# Designing a minibinder for transmembrane protein 256 homolog

This site poses a problem of mixed chemistry. The target, a transmembrane protein 256 homolog from Multicrustacea, presents helices in which hydrophobic side chains and small glycines and alanines lie close to charged residues. A binder has to suit both kinds of surface at once.

Target sequence: MVGDSYNWLWNNPVTREVARCPKVVGDLLHWGYSKGSGQEVVTKVVEVVPTDMINIPSYARWFVRLAGVSGASAVALGAYGAHVFYRREYPEELKQVYETANRYHFLHTLALLGVPLCRRPRVAGSLIVAGTAIFCGTCYYYALTGSKNVRQYTPYGGMLLIIGWLAMIL

The starting design is a 63-residue minibinder with two helices.

Starting sequence: NKKKRKKWLKKQLEQQTEEATLLLRVLSILAPRGGEEGRRIMLAASIRVIAQNAFLAEAVFDD

This is the structural model for those sequences.
């Protein structure tokens, strides 16, 4: 068991992708202290506003905080699925809907982390938050209750997510 | 029953891993634009992907 989990973690494509960028990994682990110390940075700020750098407005930090909350809930709901929900004798459709909801929940939590880096963080963040809440919320409700009462709203959540992703590009 | 669940979970793990890898690549392209904050975002995203995948992988191999 422990050995099998260790081997999977080591062989995971995500772990390999991170490891293939040793400069990025090393920089993430060691760059904890290059802030506010460079004379070149001070000179550039005084002379020219950096065109390649963006100012991250304070409201965009709220999207990072929301991503933290959303991420924690996504992990918790994933654990519930893996240890409880998927083991029960439910129709396979409900299990697939739950898994899709959890996967989208997690993936769009990651997208929400990237929102402060977008050109239009207010638009993209709002769309992704609303789309995630509607899409994943209606899917979780259907999977957990079996009721199709709110399922009609799921496509609208999906549309908001698509528009949100497009807003991240523009 | 048990074999069917493990096969299904393995398929879901593979799908999630592919999607997460693509998203991490997109974030790595965007992260330099934010400087220090971008690097912190990239680290946070990497940790969350690993944690989520680890939970699903545990379910695949523990069952």
């Amino acid at each position: 068991m422990v050995g099998d989990s260790y081997n999977w973690l080591w062989n995971n494509p995500v772990t390999r992708e991170v490891a293939r960028c040793p400069k990025v990994v090393g920089d993430l682990l060691h760059w904890g202290y290059s802030k506010g110390s460079g004379q070149e940075v001070v000179t550039k700020v005084v002379e020219v506003v950096p065109t390649d750098m963006i100012n991250i407005p304070s409201y965009a930090r709220w999207f990072v905080r929301l991503a933290g909350v959303s991420g924690a809930s996504a992990v918790a709901l994933g654990a519930y699925g893996a240890h409880v929900f998927y083991r029960r004798e439910y129709p396979e459709e409900l299990k697939q809907v739950y898994e899709t909801a959890n996967r989208y929940h997690f993936l769009h939590t990651l997208a929400l982390l990237g929102v402060p880096l977008c050109r239009r963080p207010r638009v993209a963040g709002s769309l992704i938050v609303a789309g995630t809440a509607i899409f994943c919320g209606t899917c979780y409700y259907y999977a957990l209750t079996g009721s199709k009462n709110v399922r009609q709203y799921t496509p609208y959540g999906g549309m908001l997510l698509i528009i949100g992703w497009l807003a991240m590009i523009l | 029953n048990k074999k069917k669940r493990k096969k299904w979970l393995k398929k879901q793990l593979e799908q999630q891993t592919e999607e997460a890898t693509l998203l991490l690549r997109v974030l790595s392209i965007l992260a330099p634009r934010g400087g220090e904050e971008g690097r912190r975002i990239m680290l946070a995203a990497s940790i969350r992907v690993i944690a989520q995948n680890a939970f699903l992988a545990e379910a695949v191999f523990d069952d």

All structures and binding outcomes here are computed predictions, and none has been measured. Each design is made from the best one so far, called the parent, and compared with it.

## R48L + N53Q

Binder residues Arg48 and Asn53 sit on helix 2. The starting design has no reliable placement on the target, so neither has contacts to describe. The predicted call on R48L + N53Q is that it greatly enhances binding.

Leu48 rests against target Gly71 and Phe106, and Gln53 against target Trp8 and Val14. Leucine probably suits this nonpolar patch better than a charged arginine, and glutamine may add useful reach, though their contributions cannot be separated. Both changes are carried forward.

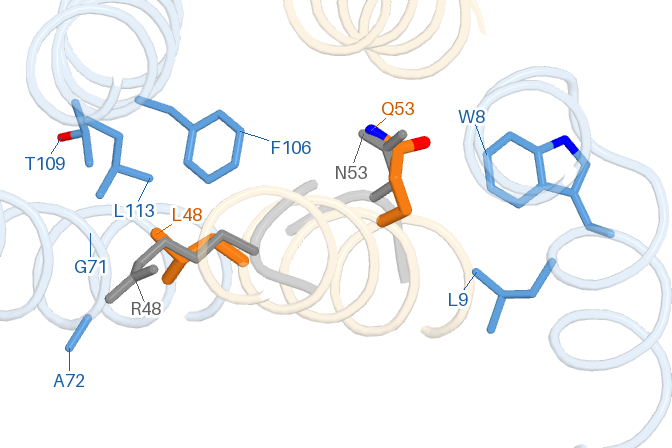
R48L + N53Q, with old side chains in gray, new ones in orange, and target residues including Trp8, Gly71 and Phe106 in blue. Throughout, dashed lines are the polar contacts of just the one model drawn; a bond that most other predictions lack is treated as absent in the text.

## R33E + D63S

Arg33, on binder helix 1, lies against target Ile54 and shares a backbone hydrogen bond with it. The binder's last residue, Asp63, grazes target Arg87. R33E + D63S is likely a major setback.

The model no longer places the binder with confidence. A backbone bond does not require arginine, so the contacts leave this unexplained, although either lost charge might matter. The parent stays.

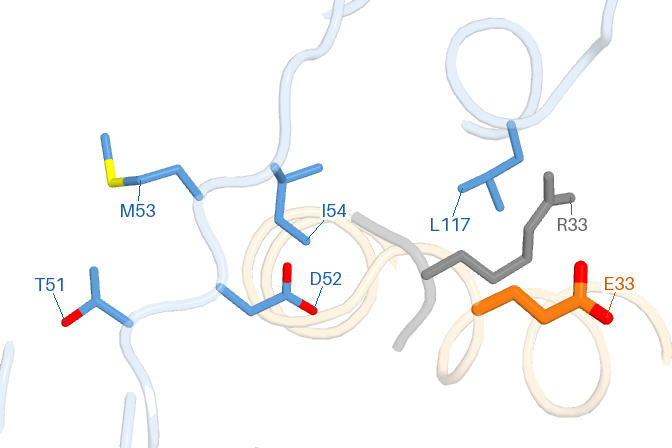
R33E with target Asp52, Ile54 and Leu117.

## R5K + E19K

On binder helix 1, Arg5 leans on target Tyr86 and the like-charged Arg87. Binder Glu19 forms a salt bridge with target Arg103 and touches Leu107. The R5K + E19K variant looks, in prediction, like a much worse binder than the parent.

Lys5 gains a salt bridge to target Glu89 and a hydrogen bond to the Arg87 backbone, but sits near target Lys95. Lys19 keeps only the Leu107 contact. Losing the Arg103 bridge plausibly outweighs the gains, and neither change is kept.

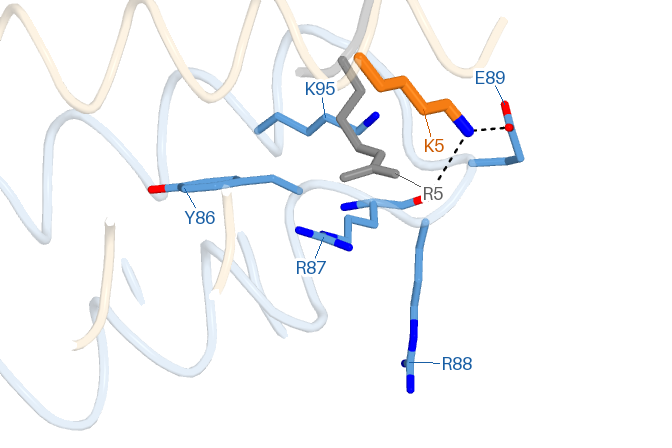
R5K with target Tyr86, Arg87, Glu89 and Lys95.

## L27K + L48V

Binder Leu27, on helix 1, lightly touches target Leu110 and Gly114, while binder Leu48 covers target Gly71 and Phe106. Predicted binding strength for the L27K + L48V variant seems far lower than for the parent.

No dependable binding arrangement remains. Lysine may bring a charge against nonpolar surface, and the shorter, branched valine may fail to fill the space over Gly71. Both are discarded.

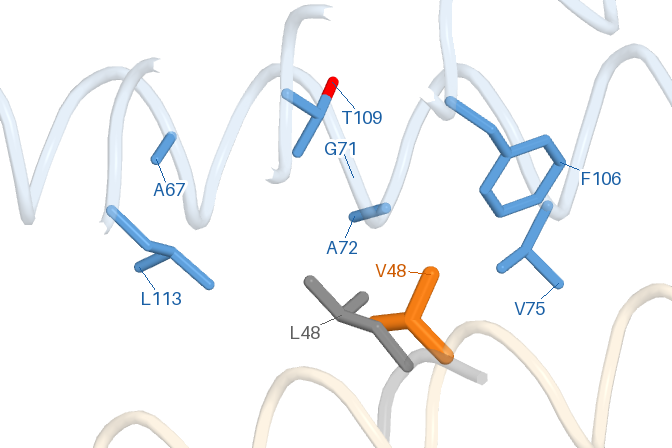
L48V with target Gly71, Val75 and Phe106.

## A59Y + D63E

Near the binder's C-terminus, Ala59 fits against target Ala82 and His83, and Asp63 just reaches target Arg87. For A59Y + D63E, the prediction is sharply reduced binding.

Tyr59 keeps the same neighbours and Glu63 forms a salt bridge with Arg87. Helix 1 gains some packing, but binder Phe55 leaves target Ala79 and binder Asp62 loses its hydrogen bond to target Ser5. The bulky tyrosine may be shifting the end of helix 2. The parent is retained.

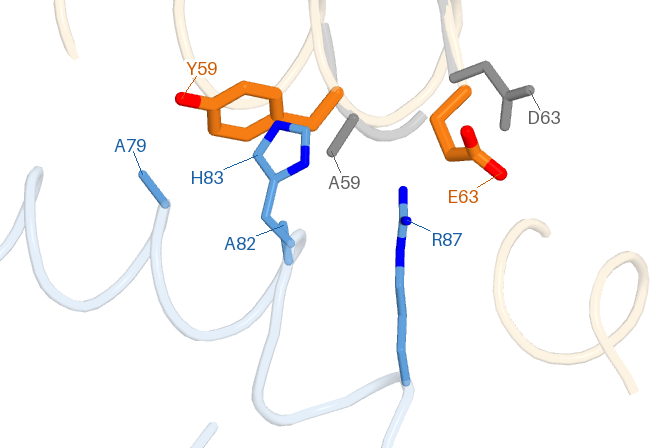
A59Y + D63E with target Ala79, Ala82, His83 and Arg87.

## Q15E + E58S

Gln15 on binder helix 1 brushes target Arg103, and Glu58 on helix 2 lies against target His83. Q15E + E58S is likely a wash.

Glu15 makes a salt bridge with Arg103, and Ser58 hydrogen bonds to His83. Binder Gln12 and the Phe55 backbone add bonds to those same two partners, while binder Asp62 loses its bond to target Ser5. Such polar contacts may only repay the cost of displacing water. The changes are not adopted.

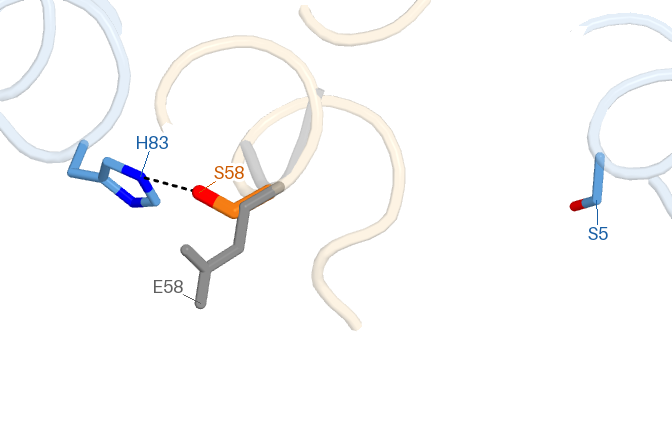
E58S with target Ser5 and His83.

## M42R + V49F

On binder helix 2, Met42 makes slight contact with target Cys21, and Val49 nestles among target Val14, Phe106 and Leu110. As modelled, the M42R + V49F variant looks like a far poorer binder than the parent.

Its position on the target becomes uncertain. Phenylalanine is probably too large for the space valine fills, though the new charge at 42 could also be responsible. Neither change is kept.

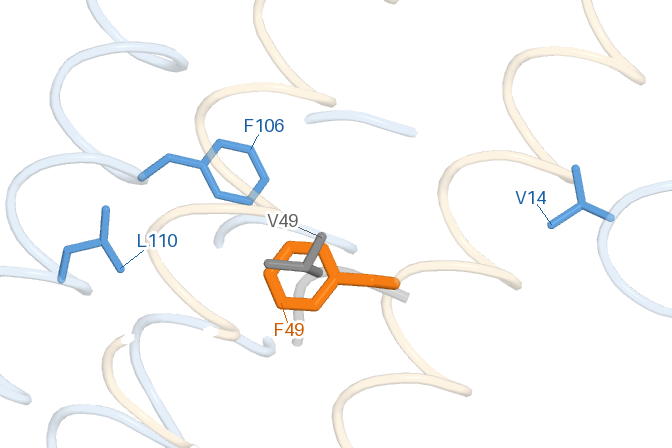
V49F with target Val14, Phe106 and Leu110.

## L23M + S28R

On binder helix 1, Leu23 contacts target Leu107 and Leu110, while Ser28 has no consistent partner. Computed binding strength for the L23M + S28R variant seems higher than for the parent.

Met23 holds both leucines and extends to target Ala111. Arg28 forms a salt bridge with target Glu17 and lies against Cys21, despite the nearby positive charge of target Arg20. Both longer side chains appear to reach unused surface, and either could explain the gain. This design becomes the parent.

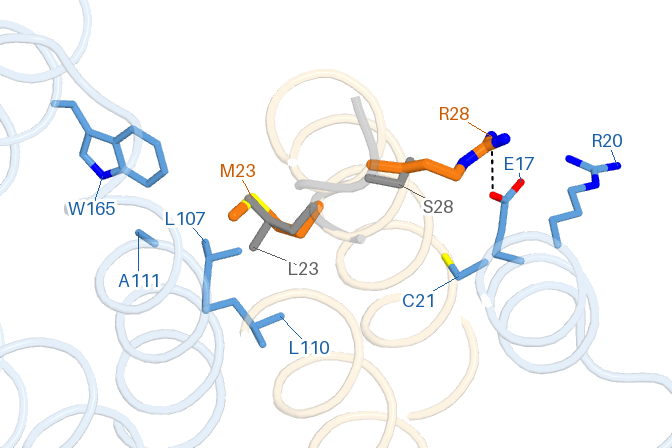
L23M + S28R with target Glu17, Arg20, Cys21, Leu107, Leu110 and Ala111.

## R5Y + G34A

At opposite ends of binder helix 1, Arg5 rests on target Tyr86 and Arg87, and Gly34 skims target Leu117. The predicted call on R5Y + G34A is a large loss of binding.

Tyr5 keeps both partners and hydrogen bonds to the backbone of target Ala82. Ala34 meets target Ile56, and binder Asp62 loses its bond to the target Asp4 backbone. These contacts do not explain the drop; perhaps the end of the helix needs glycine's flexibility. The parent stays.

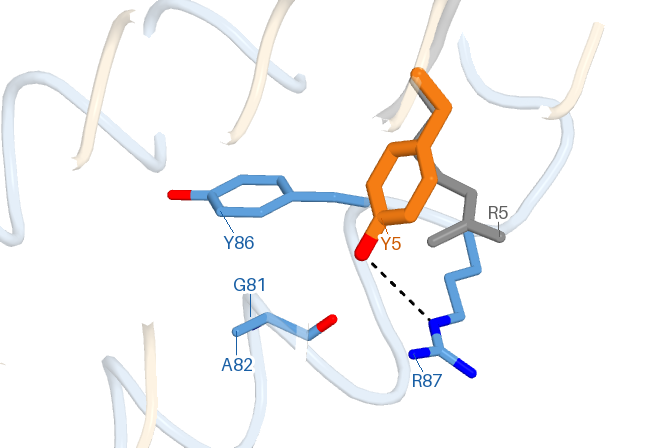
R5Y with target Ala82, Tyr86 and Arg87.

## R33S + I41F

In this parent, binder Arg33 only grazes target Asp52 and Leu117. Ile41, on binder helix 2, sits against target Leu113, Pro116 and Leu117. R33S + I41F is likely a severe setback.

The model finds no convincing complex. A rigid ring may not fit where isoleucine does. Arg33 was also removed in an earlier design that lost its placement, so it may matter more than its contacts suggest. Both changes are dropped.

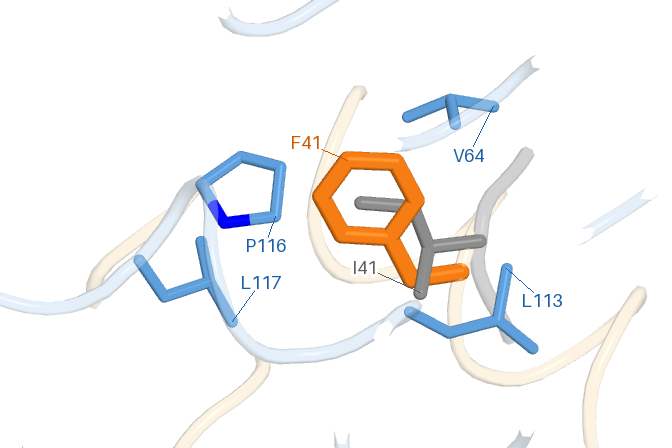
I41F with target Leu113, Pro116 and Leu117.

## T21Y + D63Y

Thr21, on binder helix 1, makes glancing contact with target Pro13, Val14 and Glu17. Binder Asp63 forms a salt bridge with target Arg87 in this parent. In prediction, the T21Y + D63Y variant looks like neither a better nor a worse binder than the parent.

Tyr21 settles more fully on the same residues, and Tyr63 lies against target His83 and Arg87. Added packing may be offset by lost polar contacts, including the Arg87 bridge and one between binder Arg25 and target Glu17. The parent is unchanged.

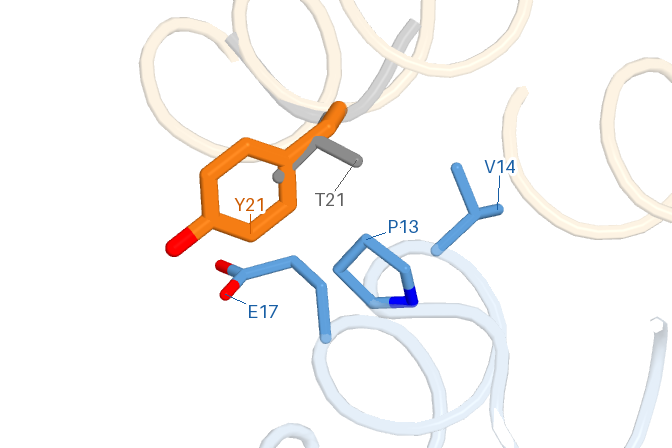
T21Y with target Pro13, Val14 and Glu17.

## E19R + L30F

On binder helix 1, Glu19 pairs with target Arg103, and Leu30 just reaches target Leu117. Predicted binding strength for the E19R + L30F variant seems lower than for the parent.

Arg19 touches target Arg103 and Leu107 but puts like charges together, and binder Met23 loses Leu107. Phe30 remains marginal. As with lysine at 19, loss of the salt bridge is the probable cost. Neither change is kept.

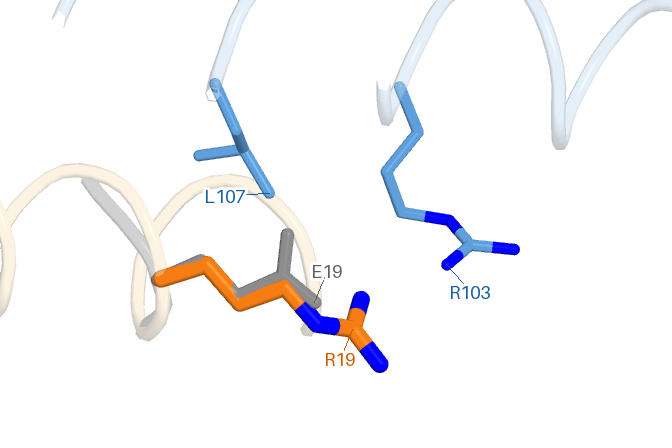
E19R with target Arg103 and Leu107.

## L30Y + P32F

Late in binder helix 1, Leu30 and Pro32 lightly touch target Leu117 and Asp52, respectively. L30Y + P32F is predicted to reduce binding greatly.

Tyr30 rests more firmly on Leu117, Phe32 finds no lasting partner, and binder Met23 again loses target Leu107. These small shifts hardly account for the result; proline may help shape the approach to the turn between the helices. The parent stays.

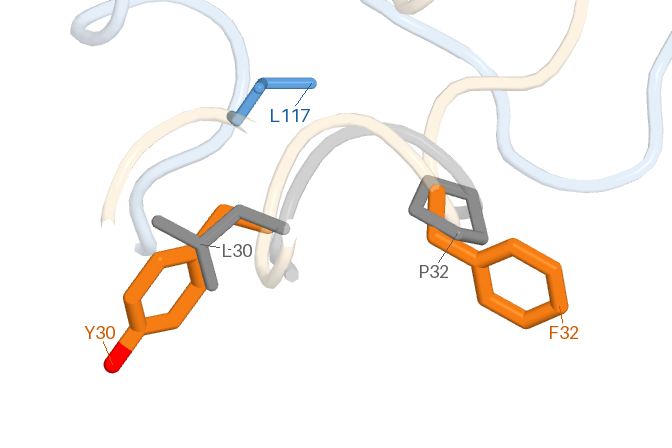
L30Y + P32F with target Leu117.

## R5Y + W8F

Early in binder helix 1, Arg5 contacts target Tyr86 and Arg87, and the binder's own Trp8 contacts target Tyr86 and Glu99. R5Y + W8F likely makes no real difference.

Tyr5 hydrogen bonds to target Arg87 and the Ala82 backbone, and Phe8 adds target Lys95. Binder Asp62 loses bonds to target Asp4 and Ser5, perhaps cancelling the gains. The pair is not adopted. Its tolerance of Tyr5 points to G34A as the earlier liability, unless Phe8 compensates here.

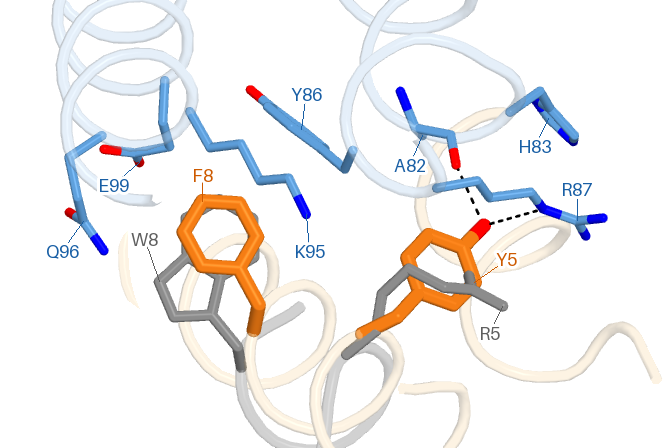
R5Y + W8F with target Ala82, Tyr86, Arg87, Lys95 and Glu99.

## L13Y + Q15A

On binder helix 1, Leu13 lies against target Trp8, and Gln15 against target Arg103. The modelled L13Y + Q15A variant looks like a worse binder than the parent.

Tyr13 gains no new partner, and Ala15 scarcely reaches Arg103. On helix 2, binder Ala59 and Phe61 lose target Ala82 and Asp4, respectively. The larger ring may nudge that helix while alanine gives up packing. Both changes are discarded.

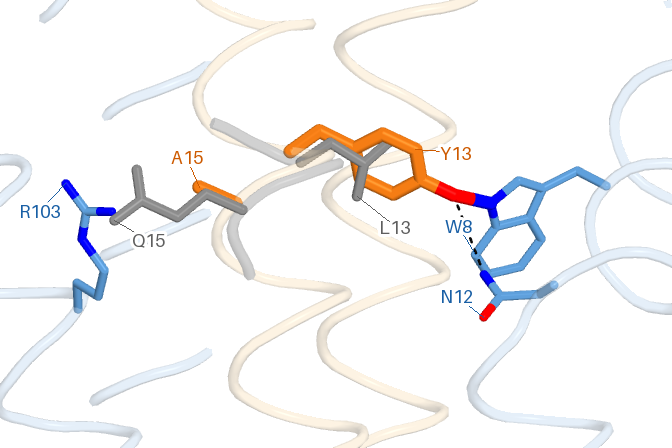
L13Y + Q15A with target Trp8, Asn12 and Arg103.

## L48K + Q52D

Leu48 and Gln52, a turn apart on binder helix 2, both contact target Phe106, and Leu48 also covers target Gly71. Expected binding strength for the L48K + Q52D variant is far below that of the parent.

The binder has no reliable placement, as with the starting design and its Arg48. Burying charges against this nonpolar patch is probably too costly, though neither change is tested alone. The parent is retained.

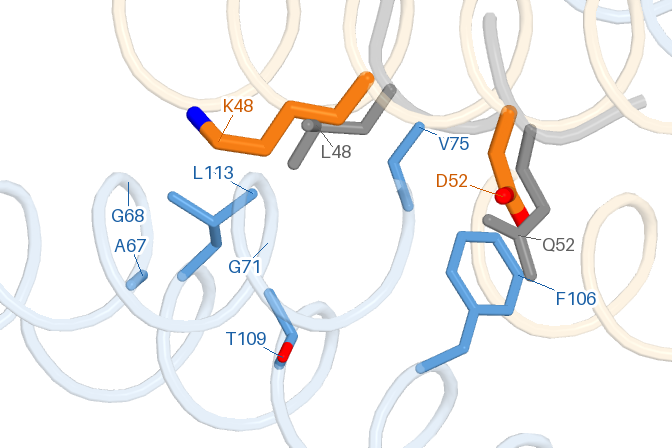
L48K + Q52D with target Gly71, Val75 and Phe106.

## E37N + I41M

Early in binder helix 2, Glu37 brushes target Ile56, and Ile41 contacts target Leu113, Pro116 and Leu117. The predicted call on E37N + I41M is much weaker binding.

Asn37 rests on Ile56, and Met41 keeps both leucines but misses Pro116. Contacts along helix 1 also shift. Together with the phenylalanine variant, this suggests that isoleucine's shape matters beyond its hydrophobicity. Neither change is kept.

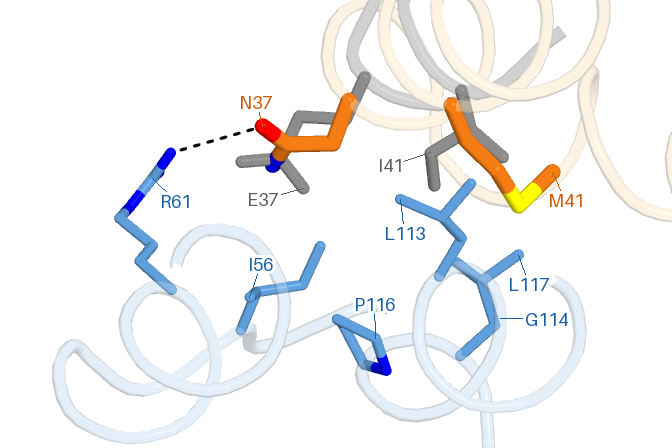
E37N + I41M with target Ile56, Leu113, Pro116 and Leu117.

## L13I + L27M

On binder helix 1, Leu13 contacts target Trp8, and Leu27 skims target Leu110 and Gly114. L13I + L27M is likely a setback.

Ile13 still meets Trp8, and Met27 reaches target Leu113. Binder Asp62 loses its bond to the target Asp4 backbone, but that also happens in neutral designs, so the contacts give no clear cause. Leucine may simply support the helix better. The parent stays.

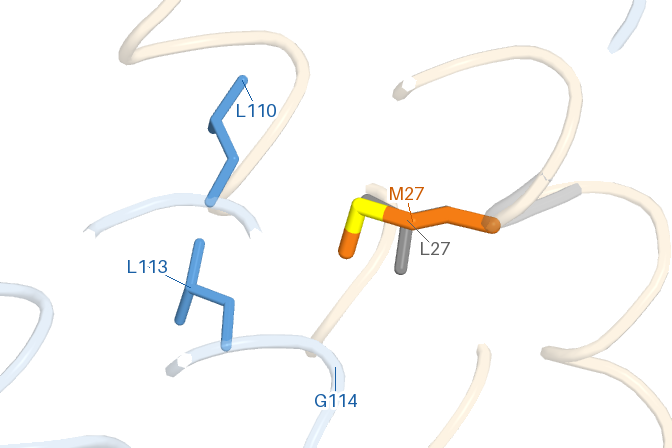
L27M with target Leu110, Leu113 and Gly114.

## The resulting design

The best design overall is R48L + N53Q + L23M + S28R. It has a confidently modelled interface and is predicted to bind far better than the start.

Final sequence: NKKKRKKWLKKQLEQQTEEATLMLRVLRILAPRGGEEGRRIMLAASILVIAQQAFLAEAVFDD

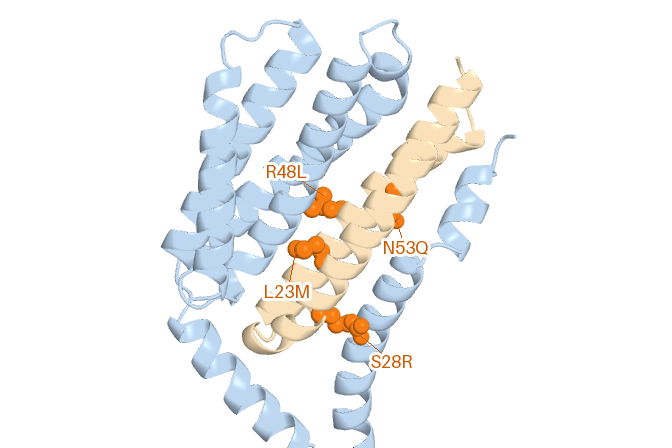
The final complex, with the target in pale blue, the binder in pale orange and the side chains changed from the start as orange spheres.

## What this target wants from a binder

The predictions favor a closely fitted aliphatic core on binder helix 2: Leu48 over target Gly71 and Phe106, Val49 among target Val14, Phe106 and Leu110, and Ile41 against target Leu113, Pro116 and Leu117. Neutral glutamines at binder positions 52 and 53 border this core, and binder Met23 extends it from helix 1.

Around the core, they favor complementary charges, with an acid at binder position 19 facing target Arg103 and an arginine at 28 facing target Glu17. Extra polar or aromatic contacts at the edges bring no dependable predicted gain.

They disfavor charge in the core, larger or differently shaped side chains at binder positions 41, 48, 49 and 59, a positive residue at 19, and replacement of binder Pro32, Arg33 or Gly34. Because every design changes a pair of residues, each single-position preference remains an inference.